# Nanobody substitutions against the archaeal protein Alba

The target was the archaeal DNA/RNA-binding protein Alba.

Target sequence: MSEESHVLIGKKPVMKYVSACMASFNAGSKRVVLKARGKAISRAVDAAELLRRVFMKDVEVEKIEIGTEEVERQNGIKLNISTMEISLIKK

Starting nanobody, numbered sequentially along the chain: EVQLVESGGGLVQPGGSLTLSCAASGFEFSIYFMAWYRQAPGKKRELVAFIDEDGDPLYMDSVKGRFTISRDNAKNSVYLQMNSLRAEDTAVYYCAALRLPELTESWGQGTLVTVSS

Predicted complex (target, then binder):
Amino acid sequence: MSEESHVLIGKKPVMKYVSACMASFNAGSKRVVLKARGKAISRAVDAAELLRRVFMKDVEVEKIEIGTEEVERQNGIKLNISTMEISLIKK
Amino acid sequence: EVQLVESGGGLVQPGGSLTLSCAASGFEFSIYFMAWYRQAPGKKRELVAFIDEDGDPLYMDSVKGRFTISRDNAKNSVYLQMNSLRAEDTAVYYCAALRLPELTESWGQGTLVTVSS
């Protein structure tokens, strides 16, 4: 039984990620972590805000972690990309 | 000024169908999330269905498979198709408009749906 679930934020509509978080909490997860890189960061914040303010008002943001991740392109060039992890918990 | 006007409520038999409409004005409809809520007598208002600006819906478990939310941005309207209606669906149904980041909630006057034999 997992106490923590992870949701990787990509290019899908925000509501798909909200639905995934709800499913995780309803299945018994105590913490859901939204992980996002680059342009997906704004979508992660939108998902967290919709979830806690509209769909599950007993959920709150436990912590937000930001960072930078190095990624390597096919041509061998290394680039940096912004990262964010939003940890949500049920009160 | 945001205005939301619900219509289409009425009396329907169990197993029946009903289509609710919500006409919106006073804001840029195409960038708002839209939702239907309902409130049964003696109960708290609850979310029923939600639709984002791109038309992607989300349904609460109690109505999944029976209700369909849709929007028509050209008509500034949102719809709720309700099928396989049950007595527990009896409620006043409200249309709502929401926008992040400010999360502005605006409500209509409601439309009554009664499901009874």

All structures and changes in binding described here were computed, not measured.

1. The first variant, Asp56→Gly with Leu100→Gly, was less likely to bind than the starting nanobody, by the model. In the binder's recognition loops, Asp56 of CDR2 had rested against target Pro13, and Leu100 of CDR3 against the target's helical residues Asp46, Glu49 and Leu50. The variant could not be placed reliably on Alba. Glycine removes a side chain and loosens the backbone, which may have mattered at either site.

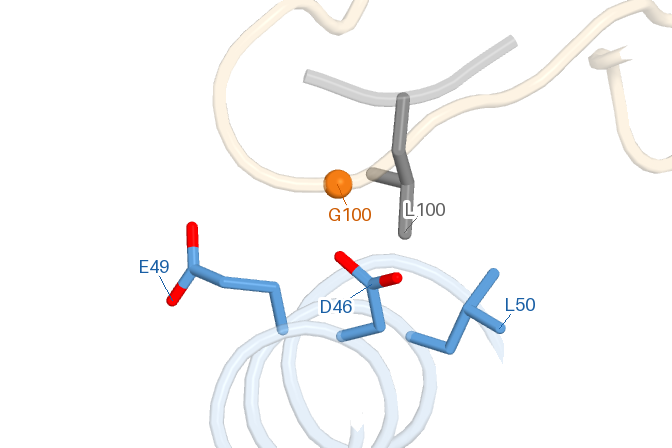
Binder Leu100→Gly, with the old side chain in gray, the new residue in orange, and target Asp46, Glu49 and Leu50 in blue. Here and below, any dashes link polar atoms that lie close in one sampled model; the discussion ignores those that don't recur across predictions.

2. Leu98→Trp with Leu100→Lys, both in CDR3, was computed to be unfavorable relative to the start. Leu98 had only grazed target Val54, while Leu100 had lain against target Asp46, Glu49 and Leu50. Lysine might seem suited to those two acids, but no dependable binding geometry emerged. Either a charge beside Leu50 or the bulk of tryptophan could have been responsible.

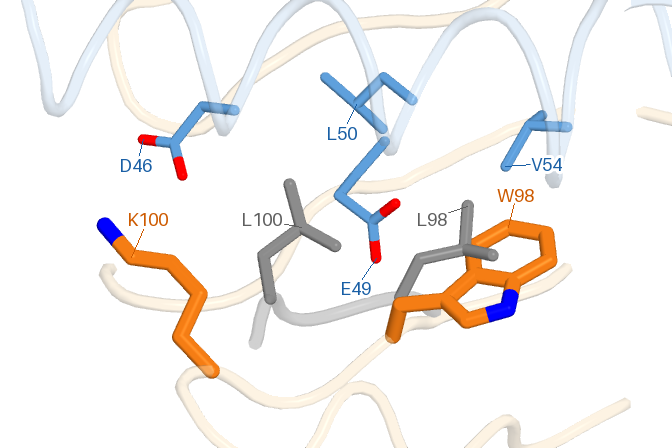
Leu100→Lys and Leu98→Trp, laid onto the earlier pose, with target Asp46, Glu49, Leu50 and Val54.

3. Combining Asp56→Phe with Leu100→His made the starting design less likely to bind, by the model. The substitutions put rings in place of the aspartate beside target Pro13 and the leucine beside target Leu50, and the resulting complex was uncertain. Polar, flat histidine may have been a poor stand-in for leucine, although its effect was not isolated.

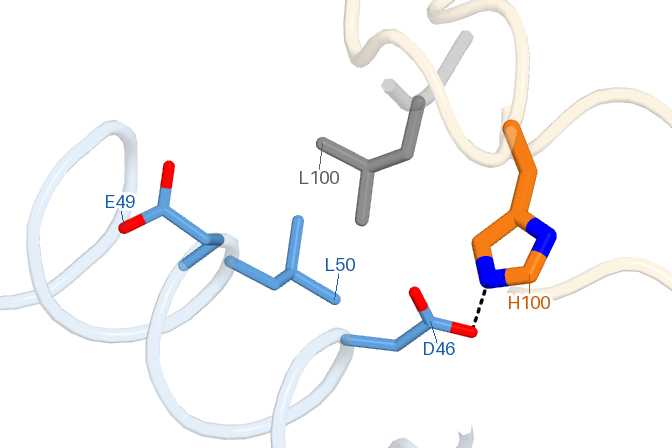
Leu100→His beside target Asp46, Glu49 and Leu50.

4. The pair Leu58→Ser and Leu98→Tyr was computed to be unfavorable against the start. Leu58 in CDR2 had covered target Met15, Ser19 and Phe55, whereas Leu98 had scarcely reached the target. The new contacts could not be assigned with confidence. Small, polar serine would plausibly leave that largely hydrophobic patch uncovered, though the tyrosine may also have interfered.

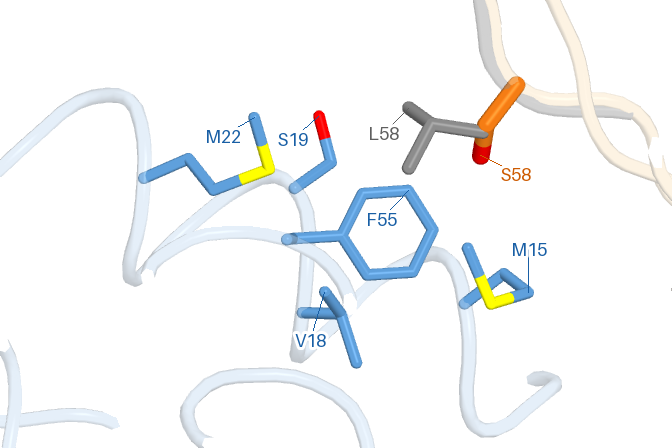
Leu58→Ser, laid onto the earlier pose, with target Met15, Val18, Ser19, Met22 and Phe55.

5. With Pro57→Ala and Leu103→Ser, the model rated binding less likely, so the starting nanobody remained the best design so far. Pro57 in CDR2 had made no consistent contact, but Leu103 in CDR3 had leaned on target Arg53 and Val54. The variant had no well-defined position on Alba. Loss of nonpolar surface at 103, or of proline's stiffness at 57, could account for this.

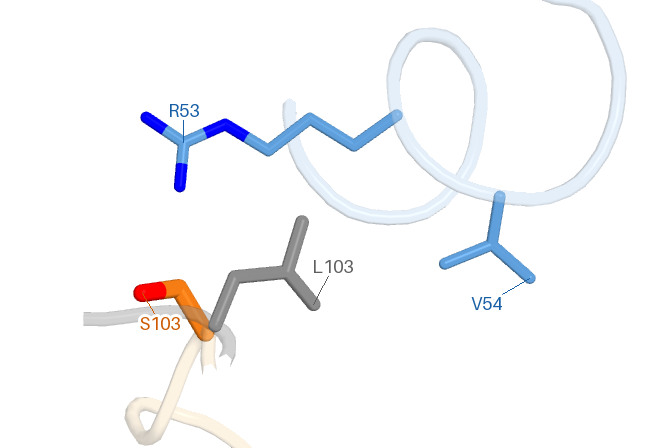
Leu103→Ser beside target Arg53 and Val54.

6. Arg99→Lys with Glu105→Phe, both in CDR3, was computed to be favorable, and this variant became the best design so far. Position 99 made no lasting contact before or after. Glu105 had made none either, but Phe105 settled against target Val54, suggesting a benefit from added hydrophobic contact, although the two substitutions were not tested apart. Elsewhere, binder Asp56 gained a salt bridge to target Lys16 and binder Leu103 reached target Glu49, while binder Leu58 lost touch with target Ser19.

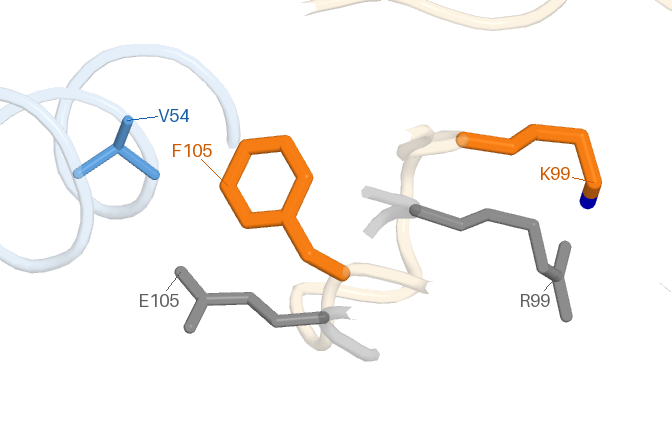
Glu105→Phe and Arg99→Lys, shown with target Val54.

7. Adding Pro101→Ala and Leu103→Pro made binding more likely, by the model, and both were carried forward. Neither residue at 101 engaged the target steadily. Leu103 had lain against target Glu49, Leu50 and Arg53, whereas Pro103 formed a backbone hydrogen bond to Arg53. Moving the proline along CDR3 may have shaped the loop to present a carbonyl to that arginine. Binder Phe50, Asp56 and Leu58 also gained contacts with target Leu50, Pro13 and Val18, respectively, while the salt bridge to Lys16 disappeared.

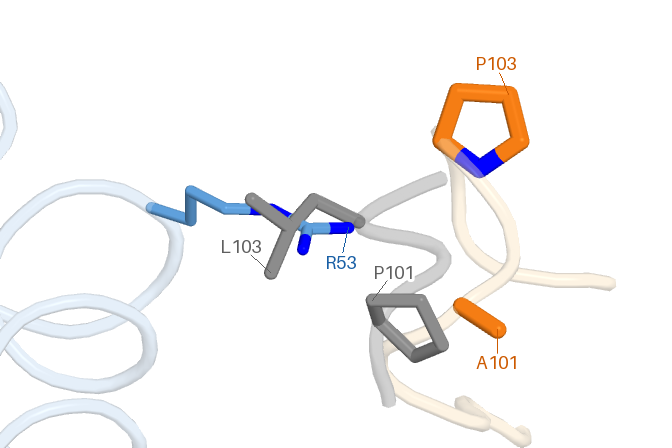
Leu103→Pro and Pro101→Ala with target Arg53, the old binder laid onto the new pose.

8. The single substitution Phe33→His, in CDR1, was computed to be favorable and joined the best design so far. Phenylalanine had pressed against target Leu50, which histidine only brushed, and binder Asp56 gained a contact with target Met15. A smaller, more polar ring may have let neighboring residues settle differently, but the contacts did not clearly explain the gain.

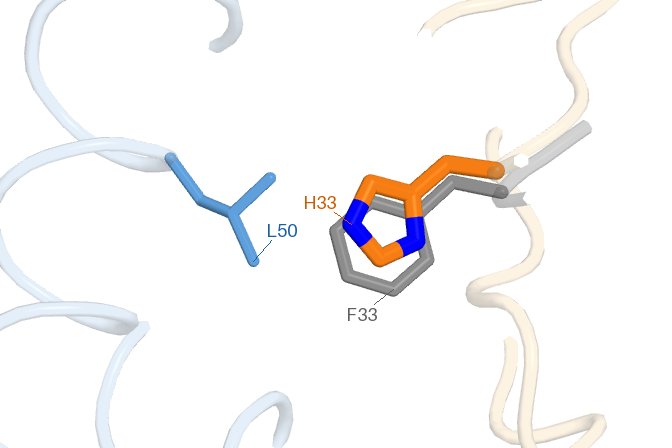
Phe33→His beside target Leu50.

9. The variant carrying Asp56→Glu and Leu100→Pro was far less likely to bind than the best design so far, by the model. Asp56 had touched target Pro13 and Met15. Leu100 had contacted target Glu49 and Leu50 while its backbone hydrogen-bonded to Arg53. No reliable complex was predicted afterward. Proline's restricted backbone could have distorted this stretch of CDR3, though the longer acid at 56 may have contributed.

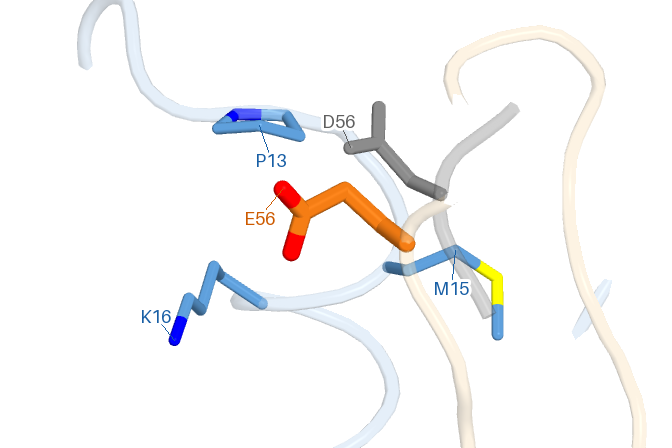
Asp56→Glu beside target Pro13, Met15 and Lys16.

10. Thr104→Ile, alone in CDR3, was computed to be strongly unfavorable. Threonine had only skimmed target Arg53, and isoleucine made no persistent contact. Yet the backbone hydrogen bonds from binder Leu100, Glu102 and Pro103 to Arg53 all vanished. The threonine, perhaps through its hydroxyl, probably supported the loop shape that those bonds required. A residue with little contact of its own can thus matter through its neighbors.

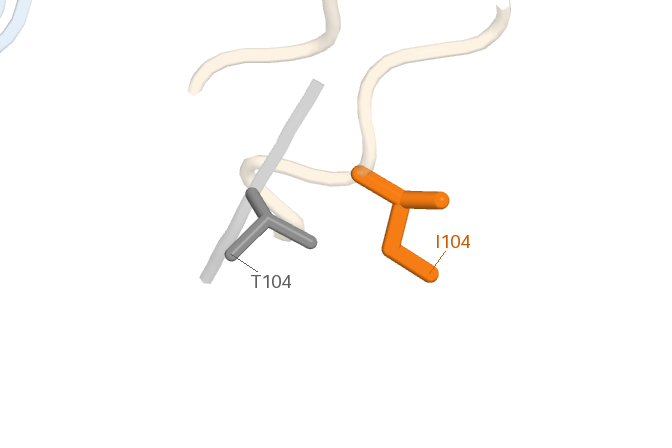
Thr104→Ile, with no target residue near enough to be drawn.

11. Pro57→Val together with Leu100→Ile left the nanobody much less likely to bind, by the model. Valine gave up proline's faint contact with target Met15. Ile100 kept the contact with target Leu50 and the backbone bond to Arg53 but no longer met Glu49, while binder Leu47 gained a contact with target Val54. These modest shifts hardly explained so large a loss. Both new side chains branch next to the backbone, and either may have strained its loop.

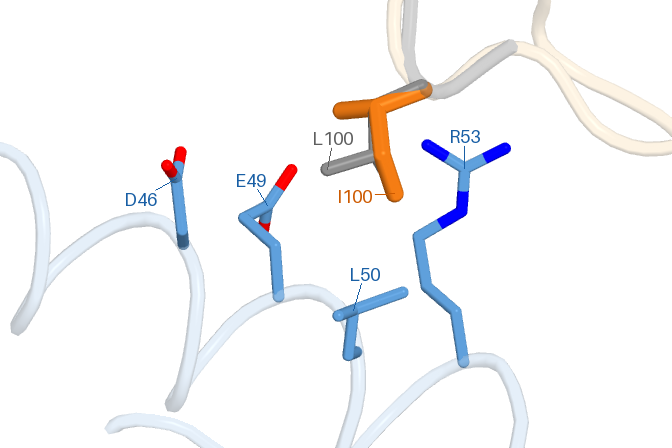
Leu100→Ile beside target Asp46, Glu49, Leu50 and Arg53.

12. For Leu58→Ile with Leu100→Glu, the computed effect was highly unfavorable. Leu58 had spanned target Met15, Val18, Ser19, Met22 and Phe55, and Leu100 had sat against target Glu49 and Leu50. The variant's placement was uncertain. Glutamate would probably be repelled by target Glu49 and nearby Asp46, and isoleucine's different branching may also have spoiled the fit at 58.

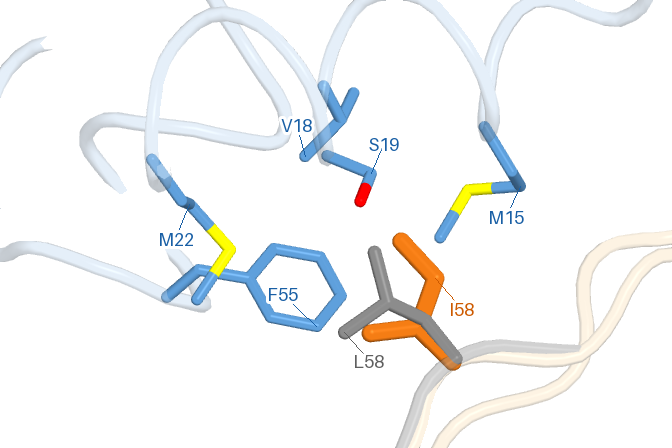
Leu58→Ile, laid onto the earlier pose, with target Met15, Val18, Ser19, Met22 and Phe55.

13. Introducing Phe50→Lys and Leu58→Arg into CDR2 made binding far less likely, by the model. Binder Phe50 had nestled among target Met15, Leu50, Val54 and Phe55, sharing Met15 and Phe55 with binder Leu58. The model found no convincing arrangement for the variant. Burying two positive charges on this oily surface would be expected to cost their hydration and offer little in return.

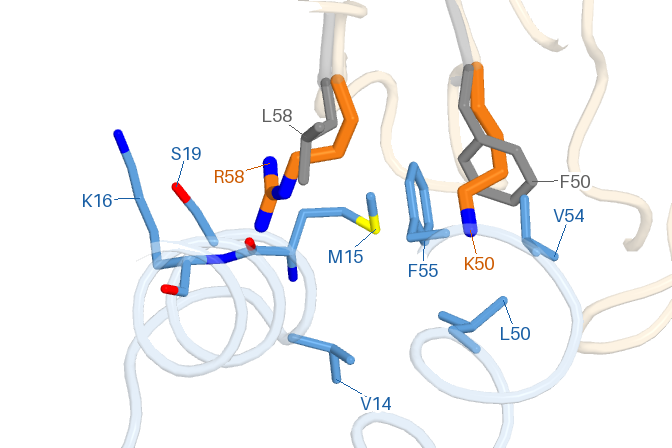
Leu58→Arg and Phe50→Lys, laid onto the earlier pose, with target residues including Met15, Lys16, Leu50, Val54 and Phe55.

14. Phe50→Tyr on its own was computed to be very unfavorable. The ring still met target Met15, Val54 and Phe55 but lost target Leu50, and binder Leu100 lost its contact with target Glu49. Tyrosine adds only a hydroxyl, so the site appeared to lack either the room or a hydrogen-bonding partner for that group.

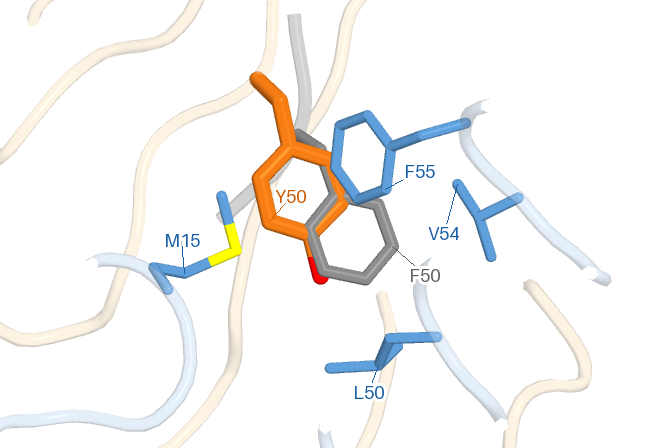
Phe50→Tyr among target Met15, Leu50, Val54 and Phe55.

15. The variant with Phe50→His and Glu102→Met was much less likely to bind, by the model. His50 retained target Met15 and Phe55 but not Leu50 or Val54, consistent with a ring too small and polar for the site. Met102 in CDR3 preserved the backbone bond to target Arg53, though it may still have shared in the loss. Binder Pro103 lost its own bond to Arg53 and binder Asp56 parted from target Met15, while binder His33 gained contact with target Leu50.

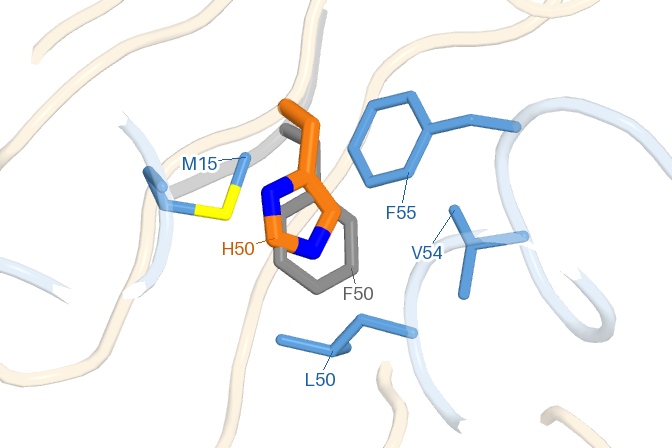
Phe50→His among target Met15, Leu50, Val54 and Phe55.

16. Leu98→Gln, in CDR3, was computed to be sharply unfavorable. Leucine had made only glancing contact with target Arg53 and Val54, yet with glutamine the complex could no longer be predicted with confidence. Direct contacts did not explain this. Leucine may have braced the loop in a way that depended on both its size and its nonpolar character, which would also fit the earlier variants containing tryptophan or tyrosine here.

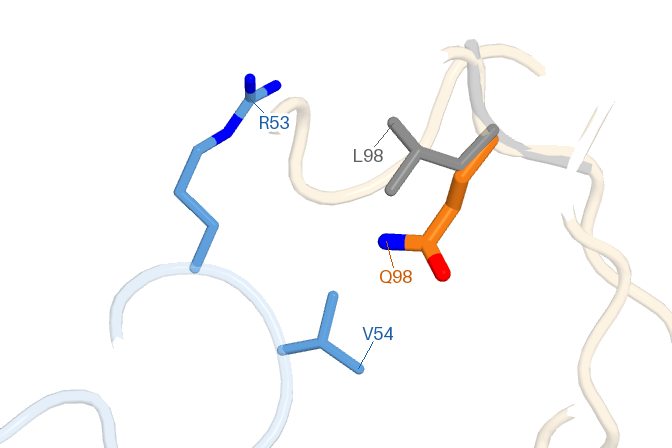
Leu98→Gln, laid onto the earlier pose, with target Arg53 and Val54.

17. With Asp56→Asn in CDR2, the nanobody was more likely to bind, by the model, and replaced variant 8 as the best design so far. Asparagine lay against target Pro13 and Met15 just as aspartate had, so no new contact accounted for the gain. A neutral amide of nearly the same shape may be easier than a carboxylate to hold beside these nonpolar residues.

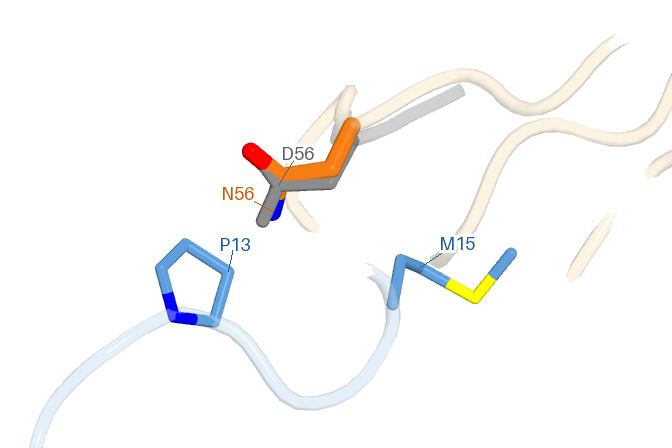
Asp56→Asn beside target Pro13 and Met15.

18. Asn56→Phe with Leu100→Tyr was computed to be strongly unfavorable against that design. Phe56 kept target Met15 but exchanged Pro13 for Lys16. Tyr100 only grazed target Leu50, lacking leucine's contact with Glu49 and its backbone bond to Arg53. Binder Glu102 also lost its bond to Arg53, and binder Phe105 left target Val54. The larger ring at 100 may have displaced CDR3, although the effects of the two substitutions could not be separated.

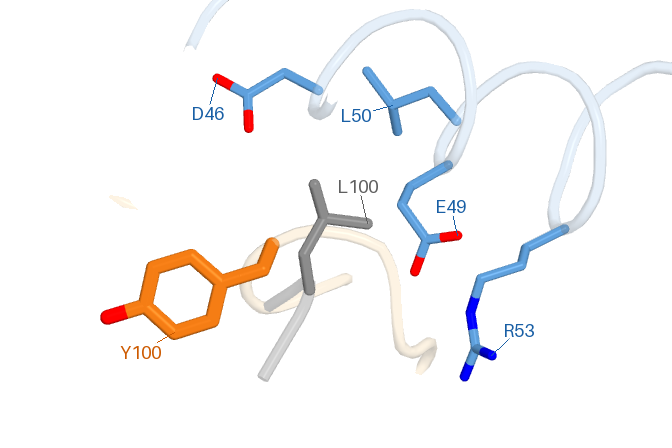
Leu100→Tyr beside target Asp46, Glu49, Leu50 and Arg53.

The best design overall was variant 17, which was far more likely to bind than the start, by the model, and had a confidently predicted interface. It carried Phe33→His, Asp56→Asn, Arg99→Lys, Pro101→Ala, Leu103→Pro and Glu105→Phe.

Final sequence: EVQLVESGGGLVQPGGSLTLSCAASGFEFSIYHMAWYRQAPGKKRELVAFIDEDGNPLYMDSVKGRFTISRDNAKNSVYLQMNSLRAEDTAVYYCAALKLAEPTFSWGQGTLVTVSS

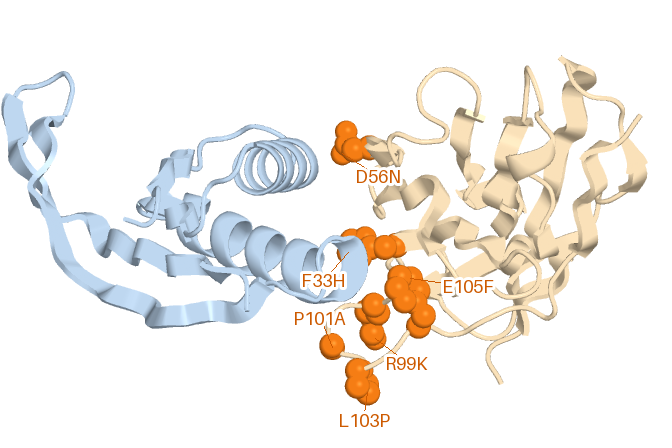
The whole final complex, with Alba in pale blue, the nanobody in pale orange and the side chains that differ from the start as orange spheres.

The predictions favored a binder that covered Alba's hydrophobic helical surface with closely fitting nonpolar side chains. Binder Phe50 and Leu58 formed the center, together reaching target Met15, Val18, Ser19, Met22, Leu50, Val54 and Phe55. Around them, framework Leu47 and Met60 met target Phe55, binder Asp52 met target Met15, and binder Phe105 met target Val54. At the edges, neutral asparagine was preferred to aspartate at 56, and histidine to phenylalanine at 33.

They also favored a CDR3 that offered target Arg53 backbone hydrogen bonds from positions 100, 102 and 103, with leucine at 100, proline at 103, and Leu98 and Thr104 apparently supporting the loop. Every variant that replaced Leu100 fared worse, though each carried a second substitution. The changes to avoid, by the model, were polar or charged groups at 50 and 58, altered shape at the interface leucines, and substitutions that pulled the CDR3 backbone away from Arg53.